A tryptophan stands out on the helical surface of this target, a MazG-like nucleotide pyrophosphohydrolase family protein, and both helices of a 78-residue minibinder gather around its ring.

The target sequence is: MSVRPPQFQDRHVSSGLNVLEYELMAERADALGRHGTKVEKALEQLRGRAEQGCSPAEREELLDLAADAVWAFFIQREICGLRDQRDIVRRYAIPKEVLARVGIVRRTGS

The starting binder sequence is: GKGLSEAEILEKQQLLMEEWEDSIIDGGRNFVYDILAEDGDSEAELEAKIENIIAAAREQFAKLAYEMLVAFSEKQAR

The two are predicted to dock like this:
């Protein structure tokens, strides 16, 4: 049993945050959908190009794009209070080699 | 309508990050144990993964918060 979000926190902080969360309710839902679609498309592209015999450089790029999409989706789910990441790995059939790249900070030009 | 200034977006982003801090830490630890941990990982290797994931999660939470605030601001301006 997890602890519920507290109504007992500092009322000043809680009041400001409640207004902000209300204002962003539609954006959170919209973003969740967009990130889910990005994951589906990135994995479809990775799978499809692998079957077509893509170059090693193209394959690395597709893996990185998929890992970025999956990472963003995992975090967007946390923002929405959804914590079942193992279910998402299973539902989307996320390959282990994509998961191995999740959460790696990439620098422009490296 | 009117949108948010950059200063307002950054202020709201900071409020969200403050609200999410405990979730970022707990979520990062759970993510490592549930998804990234390997049978051969030492305690030191697990803690390094956790530290790295929490740092990456902070960056990603901030990015997504900013993006949502920008999207919200653009809808208000229309």
């Amino acid at each position: 049993m997890s602890v519920r979000p507290p109504q007992f926190q500092d009322r000043h902080v809680s009041s400001g945050l409640n207004v902000l969360e209300y204002e962003l309710m539609a954006e959170r839902a919209d973003a969740l959908g967009r990130h889910g679609t990005k994951v589906e498309k990135a994995l479809e592209q990775l799978r499809g190009r692998a079957e077509q015999g893509c170059s090693p450089a193209e394959r690395e790029e597709l893996l990185d794009l998929a890992a970025d999409a999956v990472w963003a989706f995992f975090i967007q789910r946390e923002i929405c209070g959804l914590r079942d990441q193992r279910d998402i790995v299973r539902r989307y059939a996320i390959p282990k080699e994509v998961l191995a790249r999740v959460g790696i900070v990439r620098r422009t030009g490296s | 309508g009117k949108g948010l200034s950059e200063a307002e977006i950054l202020e709201k982003q900071q409020l969200l990050m403050e609200e999410w801090e405990d979730s970022i830490i707990d979520g990062g630890r759970n993510f490592v144990y549930d998804i990234l941990a390997e049978d051969g990982d030492s305690e030191a290797e697990l803690e390094a993964k956790i530290e790295n994931i929490i740092a990456a999660a902070r960056e990603q939470f901030a990015k997504l918060a900013y993006e949502m605030l920008v999207a919200f601001s653009e809808k208000q301006a229309r």

Every structure and every effect on binding described here comes from computation, not from experiment.

That tryptophan, the target's Trp71, meets the binder's Phe31, Ile53, Ala56, Ala57 and Gln60. From there the site runs past the target's Ile75 and Ile79 to its Leu20 and Leu24. Edits are always to the binder, and each mutant is compared with the parent sequence, meaning the best design so far.

Phe72, on the binder's second helix, rests against the target's Glu23, Leu24 and Glu27. What follows from changing phenylalanine 72 to tyrosine?

The mutant ranks better and becomes the parent sequence. The ring keeps its neighbours and adds a hydrogen bond to Glu23, which may be what helps in this setting.

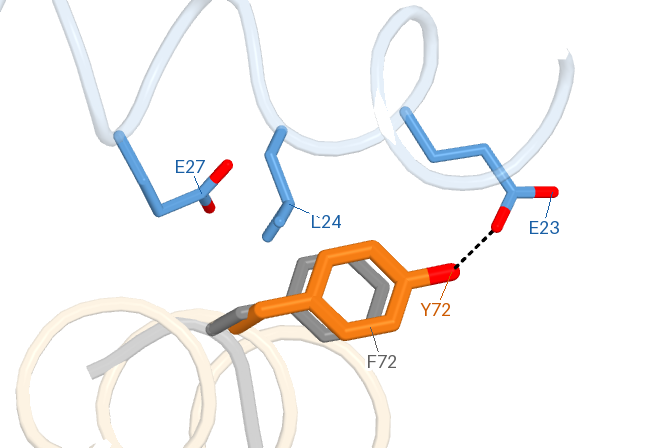
Phenylalanine 72 (gray, the old side chain) to tyrosine (orange, the new), with target residues Glu23, Leu24 and Glu27 in blue. Here and below, any dashes link polar atoms that lie close in one sampled model; the description keeps to bonds found in a majority of the models.

Asp26, on the binder's first helix, grazes the target's Arg83, while Met68, on the second, lies against its Glu27, Arg28 and Ile79. How does aspartate 26 to asparagine fare alongside methionine 68 to tyrosine?

The pair is predicted to destabilize the complex greatly and is dropped. Asn26 has no lasting contact, while Tyr68 meets the target's Arg28, Ala31 and Ile79 and hydrogen-bonds to Gln76. A rigid ring may fit less easily than flexible methionine, though either edit could be responsible.

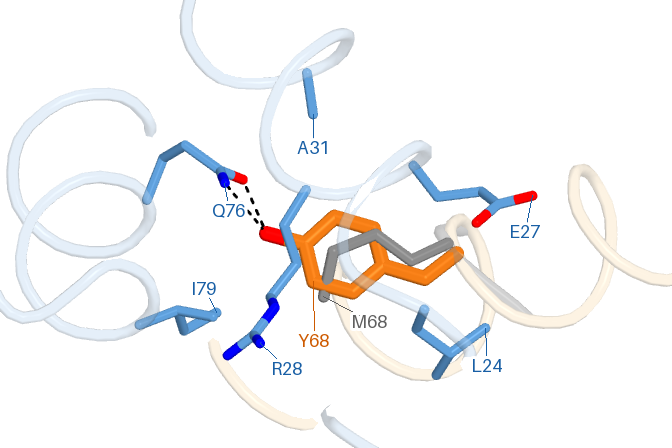
Methionine 68 to tyrosine, among the target's Glu27, Arg28, Ala31, Gln76 and Ile79.

On the first helix, Leu16 touches the target's Leu20 and Leu24, and Asp34 forms a salt bridge with its Arg86. What happens on changing leucine 16 to tyrosine and aspartate 34 to serine?

This mutant ranks far worse. Tyr16 keeps both leucines and adds the target's Glu21, but Ser34 retains only a backbone hydrogen bond to Arg86, and the binder's Phe61 parts from the target's Glu78. The lost charge pair or the bulkier ring could be the cause.

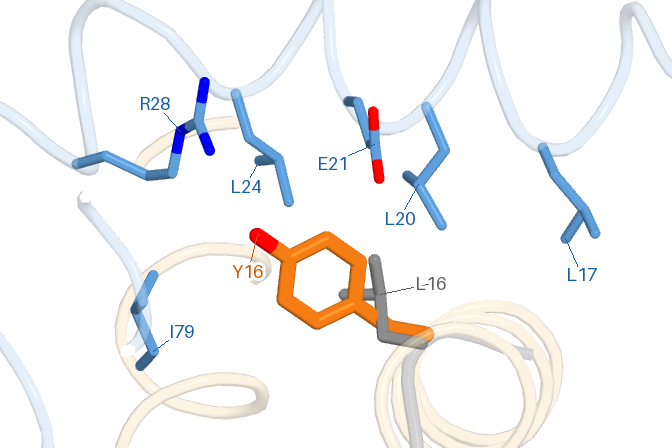
Leucine 16 to tyrosine, near the target's Leu17, Leu20, Glu21 and Leu24.

The binder's Leu15 brushes the target's Leu17, Trp20 leans on its Ile79, and Tyr72 hydrogen-bonds to its Glu23. What comes of combining leucine 15 to glutamate, tryptophan 20 to tyrosine and tyrosine 72 to phenylalanine?

Strong destabilization is predicted, so the parent sequence stands. Glu15 has no steady partner, Tyr20 touches Ile79 and hydrogen-bonds to its backbone, and Phe72 loses the bond to Glu23. Shrinking the ring at position 20 may matter, but its effect is not separated from the others.

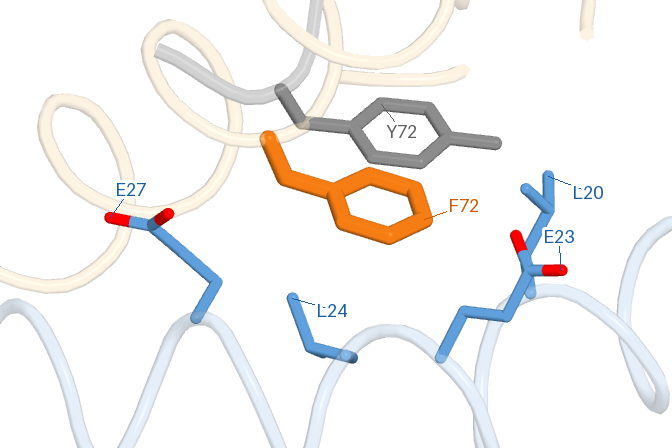
Tyrosine 72 to phenylalanine, beside the target's Leu20, Glu23, Leu24 and Glu27.

Asn30 on the first helix just reaches the target's Arg83, and Phe61 on the second covers its Ile75, Glu78 and Ile79. Where does asparagine 30 to glutamate, with phenylalanine 61 to isoleucine, place the design?

It ranks worse. Glu30 gains a salt bridge with Arg83, while Ile61 holds both isoleucines but misses Glu78. Possibly the new charge pair cannot repay the loss of the broad ring.

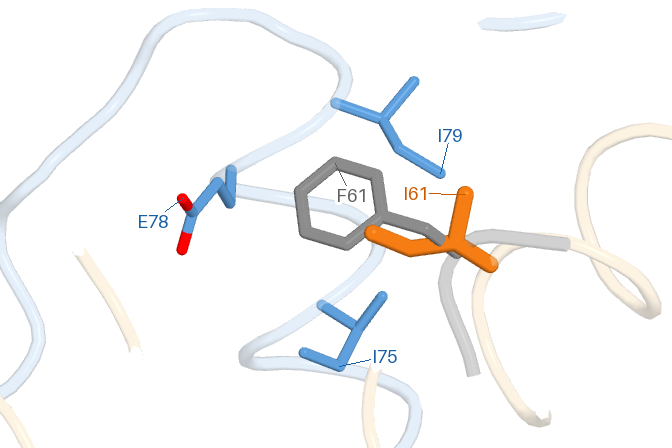
Phenylalanine 61 to isoleucine, facing the target's Ile75, Glu78 and Ile79.

Given that the binder's Asp26 only skims the target's Arg83, what does aspartate 26 to phenylalanine do alone?

The ranking is essentially unchanged, and the edit is not kept. Phe26 finds no regular contact, suggesting that neither side chain contributes much.

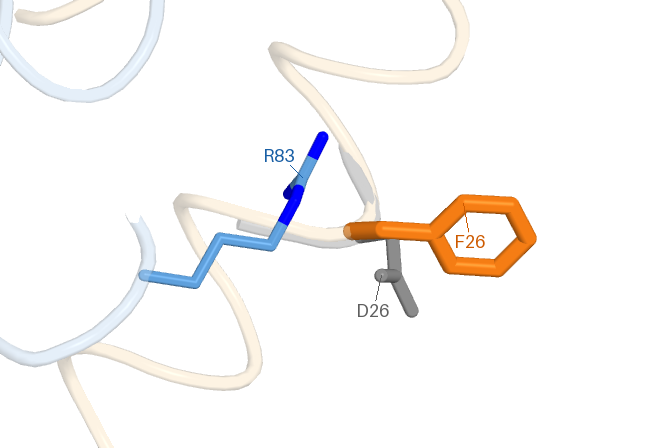
Aspartate 26 to phenylalanine, with the target's Arg83.

Near the end of the second helix, Lys75 forms a salt bridge with the target's Glu27. Does lysine 75 to arginine make a difference?

The edit is predicted to stabilize the complex and joins the parent sequence. Arg75 pairs with the same glutamate, so the contacts alone do not explain the gain. Its broad guanidinium group may meet the carboxylate at a better angle.

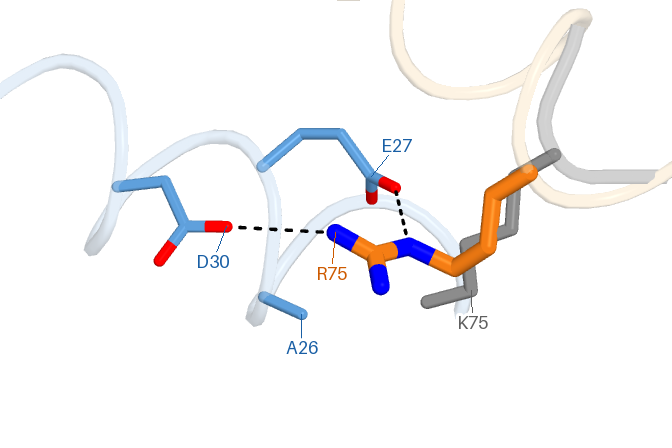
Lysine 75 to arginine, alongside the target's Ala26, Glu27 and Asp30.

Leu69, also on the second helix, sits against the target's Leu24. How does the complex respond to changing leucine 69 to aspartate?

The mutant ranks far worse, and no reliable bound arrangement emerges. A likely reason is that a carboxylate beside leucine must shed water without gaining a polar partner.

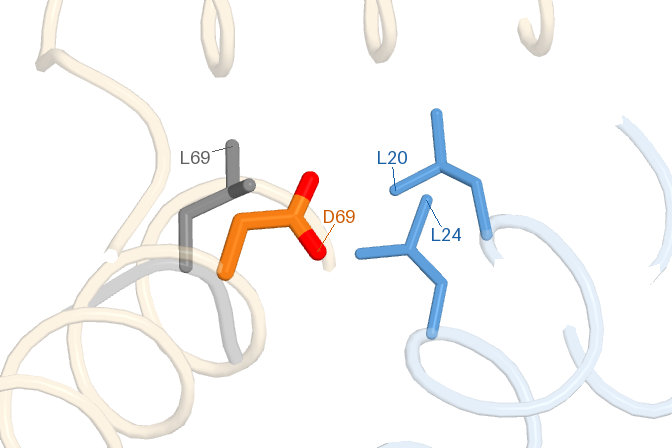
Leucine 69 to aspartate, with the target's Leu20 and Leu24.

In the current model, Glu19 on the first helix touches the target's Leu17 and forms a salt bridge with its Arg11. What does reversing the charge, glutamate 19 to lysine, bring?

The two designs rank about level, so the parent sequence stays. Lys19 gives up both contacts and only brushes the target's Asn18, which suggests that the salt bridge is worth little.

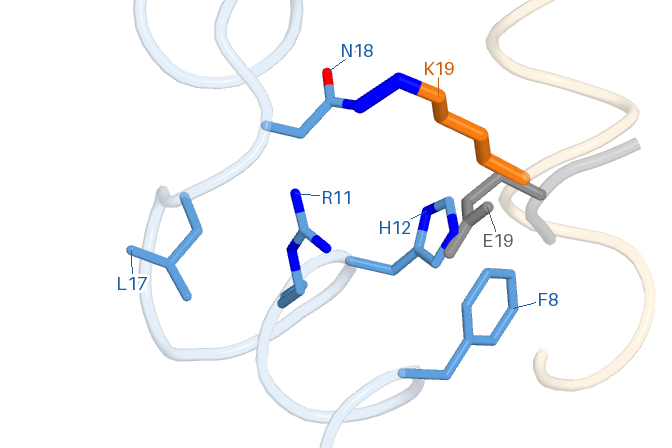
Glutamate 19 to lysine, near the target's Arg11, Leu17 and Asn18.

The binder's Tyr72 still lies on the target's Glu23, Leu24 and Glu27, hydrogen-bonded to the first. With the binder now carrying Arg75, what does tyrosine 72 to phenylalanine do by itself?

Predicted stability hardly moves, and tyrosine is retained. Phe72 loses the hydrogen bond but keeps the packing. The hydroxyl's earlier advantage apparently depends on the surrounding sequence.

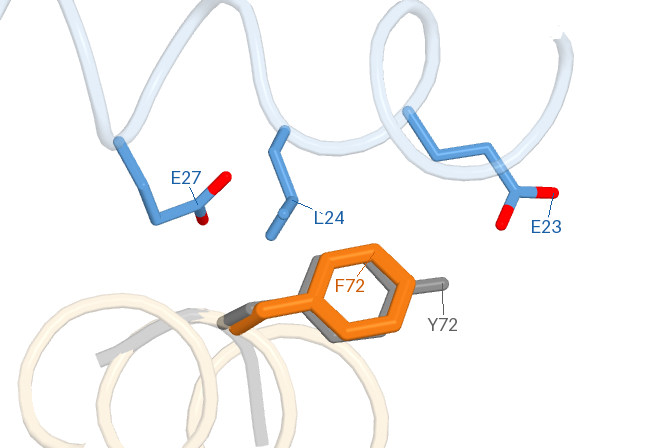
Tyrosine 72 to phenylalanine, against the target's Glu23, Leu24 and Glu27.

The binder's Leu16, Trp20 and Arg75 engage the target's Leu20, Ile79 and Glu27, respectively. What results from leucine 16 to isoleucine, tryptophan 20 to phenylalanine and arginine 75 to tyrosine?

Together they are predicted to destabilize the complex severely. The binder cannot be placed with confidence, so new contacts are unknown. Removing the positive charge while reshaping two hydrophobic side chains may weaken several parts of the interface at once.

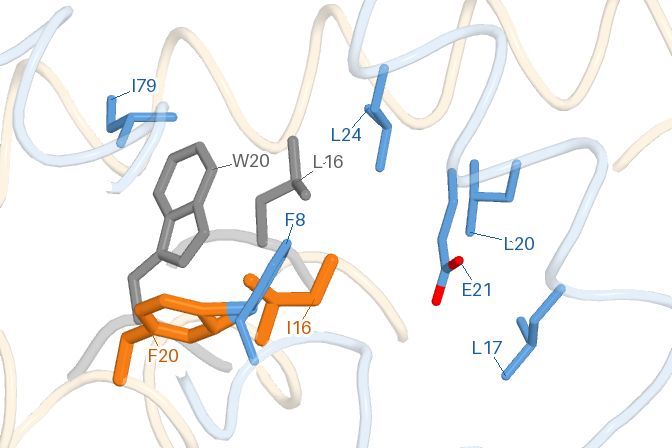
Tryptophan 20 to phenylalanine and leucine 16 to isoleucine, with the target's Leu17, Leu20, Leu24 and Ile79.

What about tyrosine 72 to proline, where the binder's ring spans the target's Glu23, Leu24 and Glu27?

This mutant ranks far worse. Pro72 touches only Glu27. Proline has neither an aromatic ring nor a backbone amide hydrogen, so it probably sacrifices packing and strains the helix.

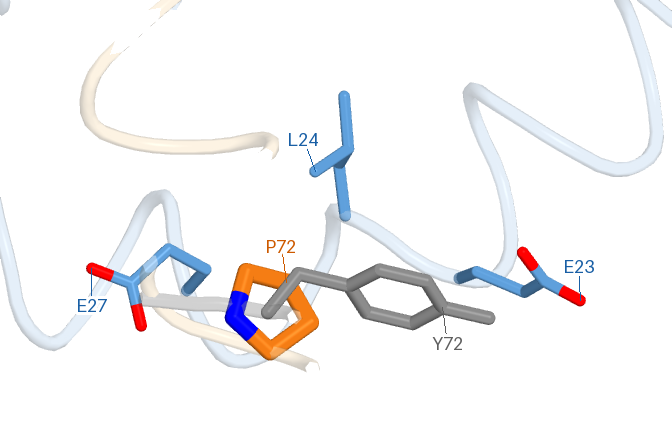
Tyrosine 72 to proline, beside the target's Glu23, Leu24 and Glu27.

On the first helix, Asp26 now has no consistent partner, and Gly27 scarcely reaches the target's Glu78. How do aspartate 26 to glutamate and glycine 27 to threonine fare together?

The mutant ranks better, and both edits are carried forward. Thr27 lies against Glu78 and hydrogen-bonds to it, Glu26 grazes the target's Arg83, and the binder's Phe31 picks up the target's Gln85. Threonine plausibly fills space that glycine leaves empty, although neither edit is tested alone.

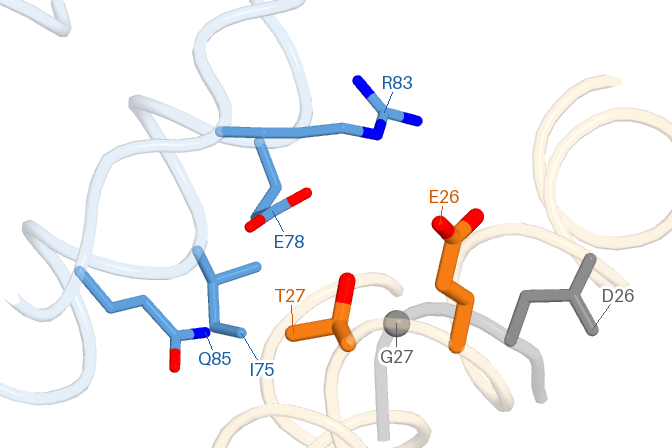
Glycine 27 to threonine and aspartate 26 to glutamate, near the target's Glu78, Arg83 and Gln85.

Phe31 on the first helix nestles among the target's Trp71, Phe74, Gln85 and Val102, while the binder's Trp20 rests on the target's Ile79. What is the effect of tryptophan 20 to valine plus phenylalanine 31 to tryptophan?

A large destabilization is predicted, despite some added contacts elsewhere. Val20 loses steady touch with the target, and Trp31 exchanges Trp71 for the target's Leu99. One side chain may be too small for its place, the other too large, or both.

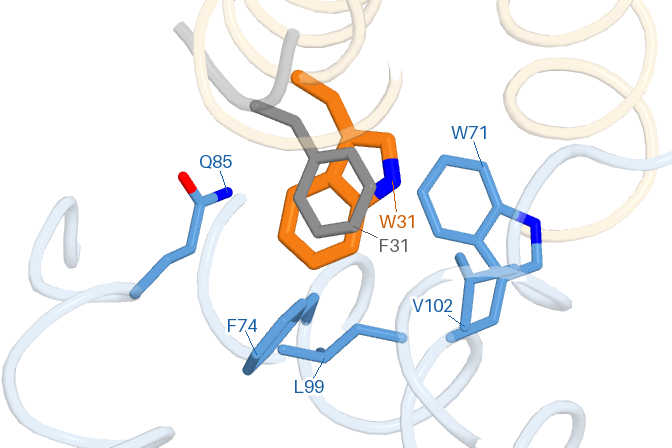
Phenylalanine 31 to tryptophan, among the target's Trp71, Phe74, Gln85, Leu99 and Val102.

The binder's Glu19 now touches the target's Leu17, close to the like charge of its Glu21. Ile35 meets the target's Leu99, and Met68 its Glu27, Arg28 and Ile79. What follows from glutamate 19 to lysine, isoleucine 35 to phenylalanine and methionine 68 to aspartate?

The combination is predicted to stabilize the complex and becomes the parent sequence. Lys19 forms a salt bridge with Glu21, Phe35 spreads across the target's Gln85, Arg86, Val89 and Leu99, and Asp68 lies against Arg28 and hydrogen-bonds to the target's Gln76. The binder's Glu26 also pairs with the target's Arg83. Wider packing and better matched charges may share the credit, though Lys19 alone makes no difference in an earlier background.

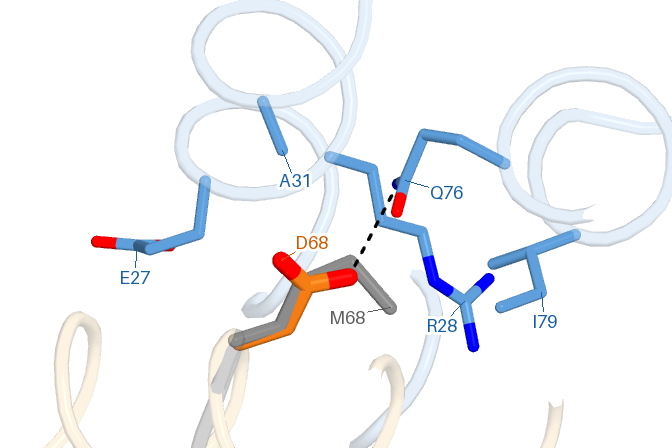
Methionine 68 to aspartate, with the target's Glu27, Arg28, Gln76 and Ile79.

Asn52 on the second helix hydrogen-bonds to the backbone of Gly103 in a target loop. Does asparagine 52 to alanine matter?

The mutant ranks about the same and is not adopted. Ala52 makes no persistent contact, so this hydrogen bond seems dispensable.

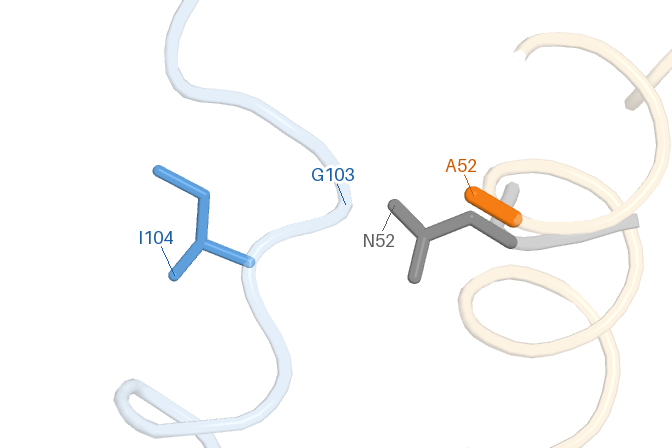
Asparagine 52 to alanine, next to the target's Gly103 and Ile104.

The best design overall ranks far better than the start and has a confidently predicted interface. It carries Lys19, Glu26, Thr27, Phe35, Asp68, Tyr72 and Arg75.

Its sequence is: GKGLSEAEILEKQQLLMEKWEDSIIETGRNFVYDFLAEDGDSEAELEAKIENIIAAAREQFAKLAYEDLVAYSERQAR

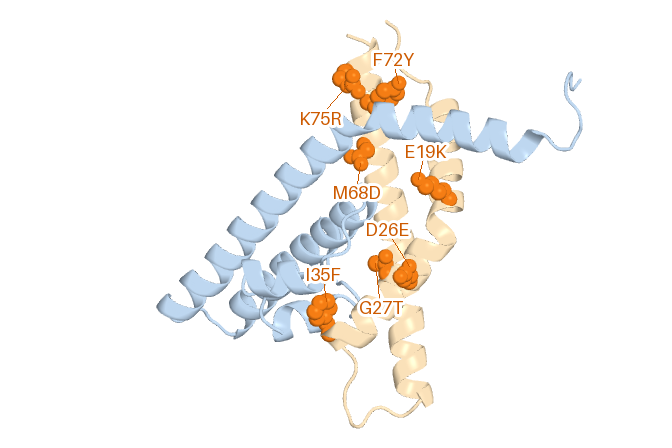
The whole final complex, with the target pale blue, the binder pale orange and side chains that differ from the start as orange spheres.

The predictions favor a binder with a hydrophobic centre: Phe31 against the target's Trp71, Phe61 and Leu64 over its Ile75 and Ile79, Trp20 on Ile79, and Leu16 and Leu69 on its Leu20 and Leu24. Binder position 72 suits an aromatic ring, with the hydroxyl helping only in some settings.

Around that centre they favor complementary side chains, most clearly Arg75 opposite the target's Glu27. Supported only in combination are Thr27 by the target's Glu78, Glu26 by its Arg83, Lys19 by its Glu21, Asp68 by its Arg28, and the broad ring of Phe35 by its Val89 and Leu99.

They argue against aspartate at binder position 69 and proline at 72. Less certainly, because these edits come in groups, they disfavor smaller side chains at 20 and 61, bulkier rings at 16, 31 and 68, and loss of the acid at 34.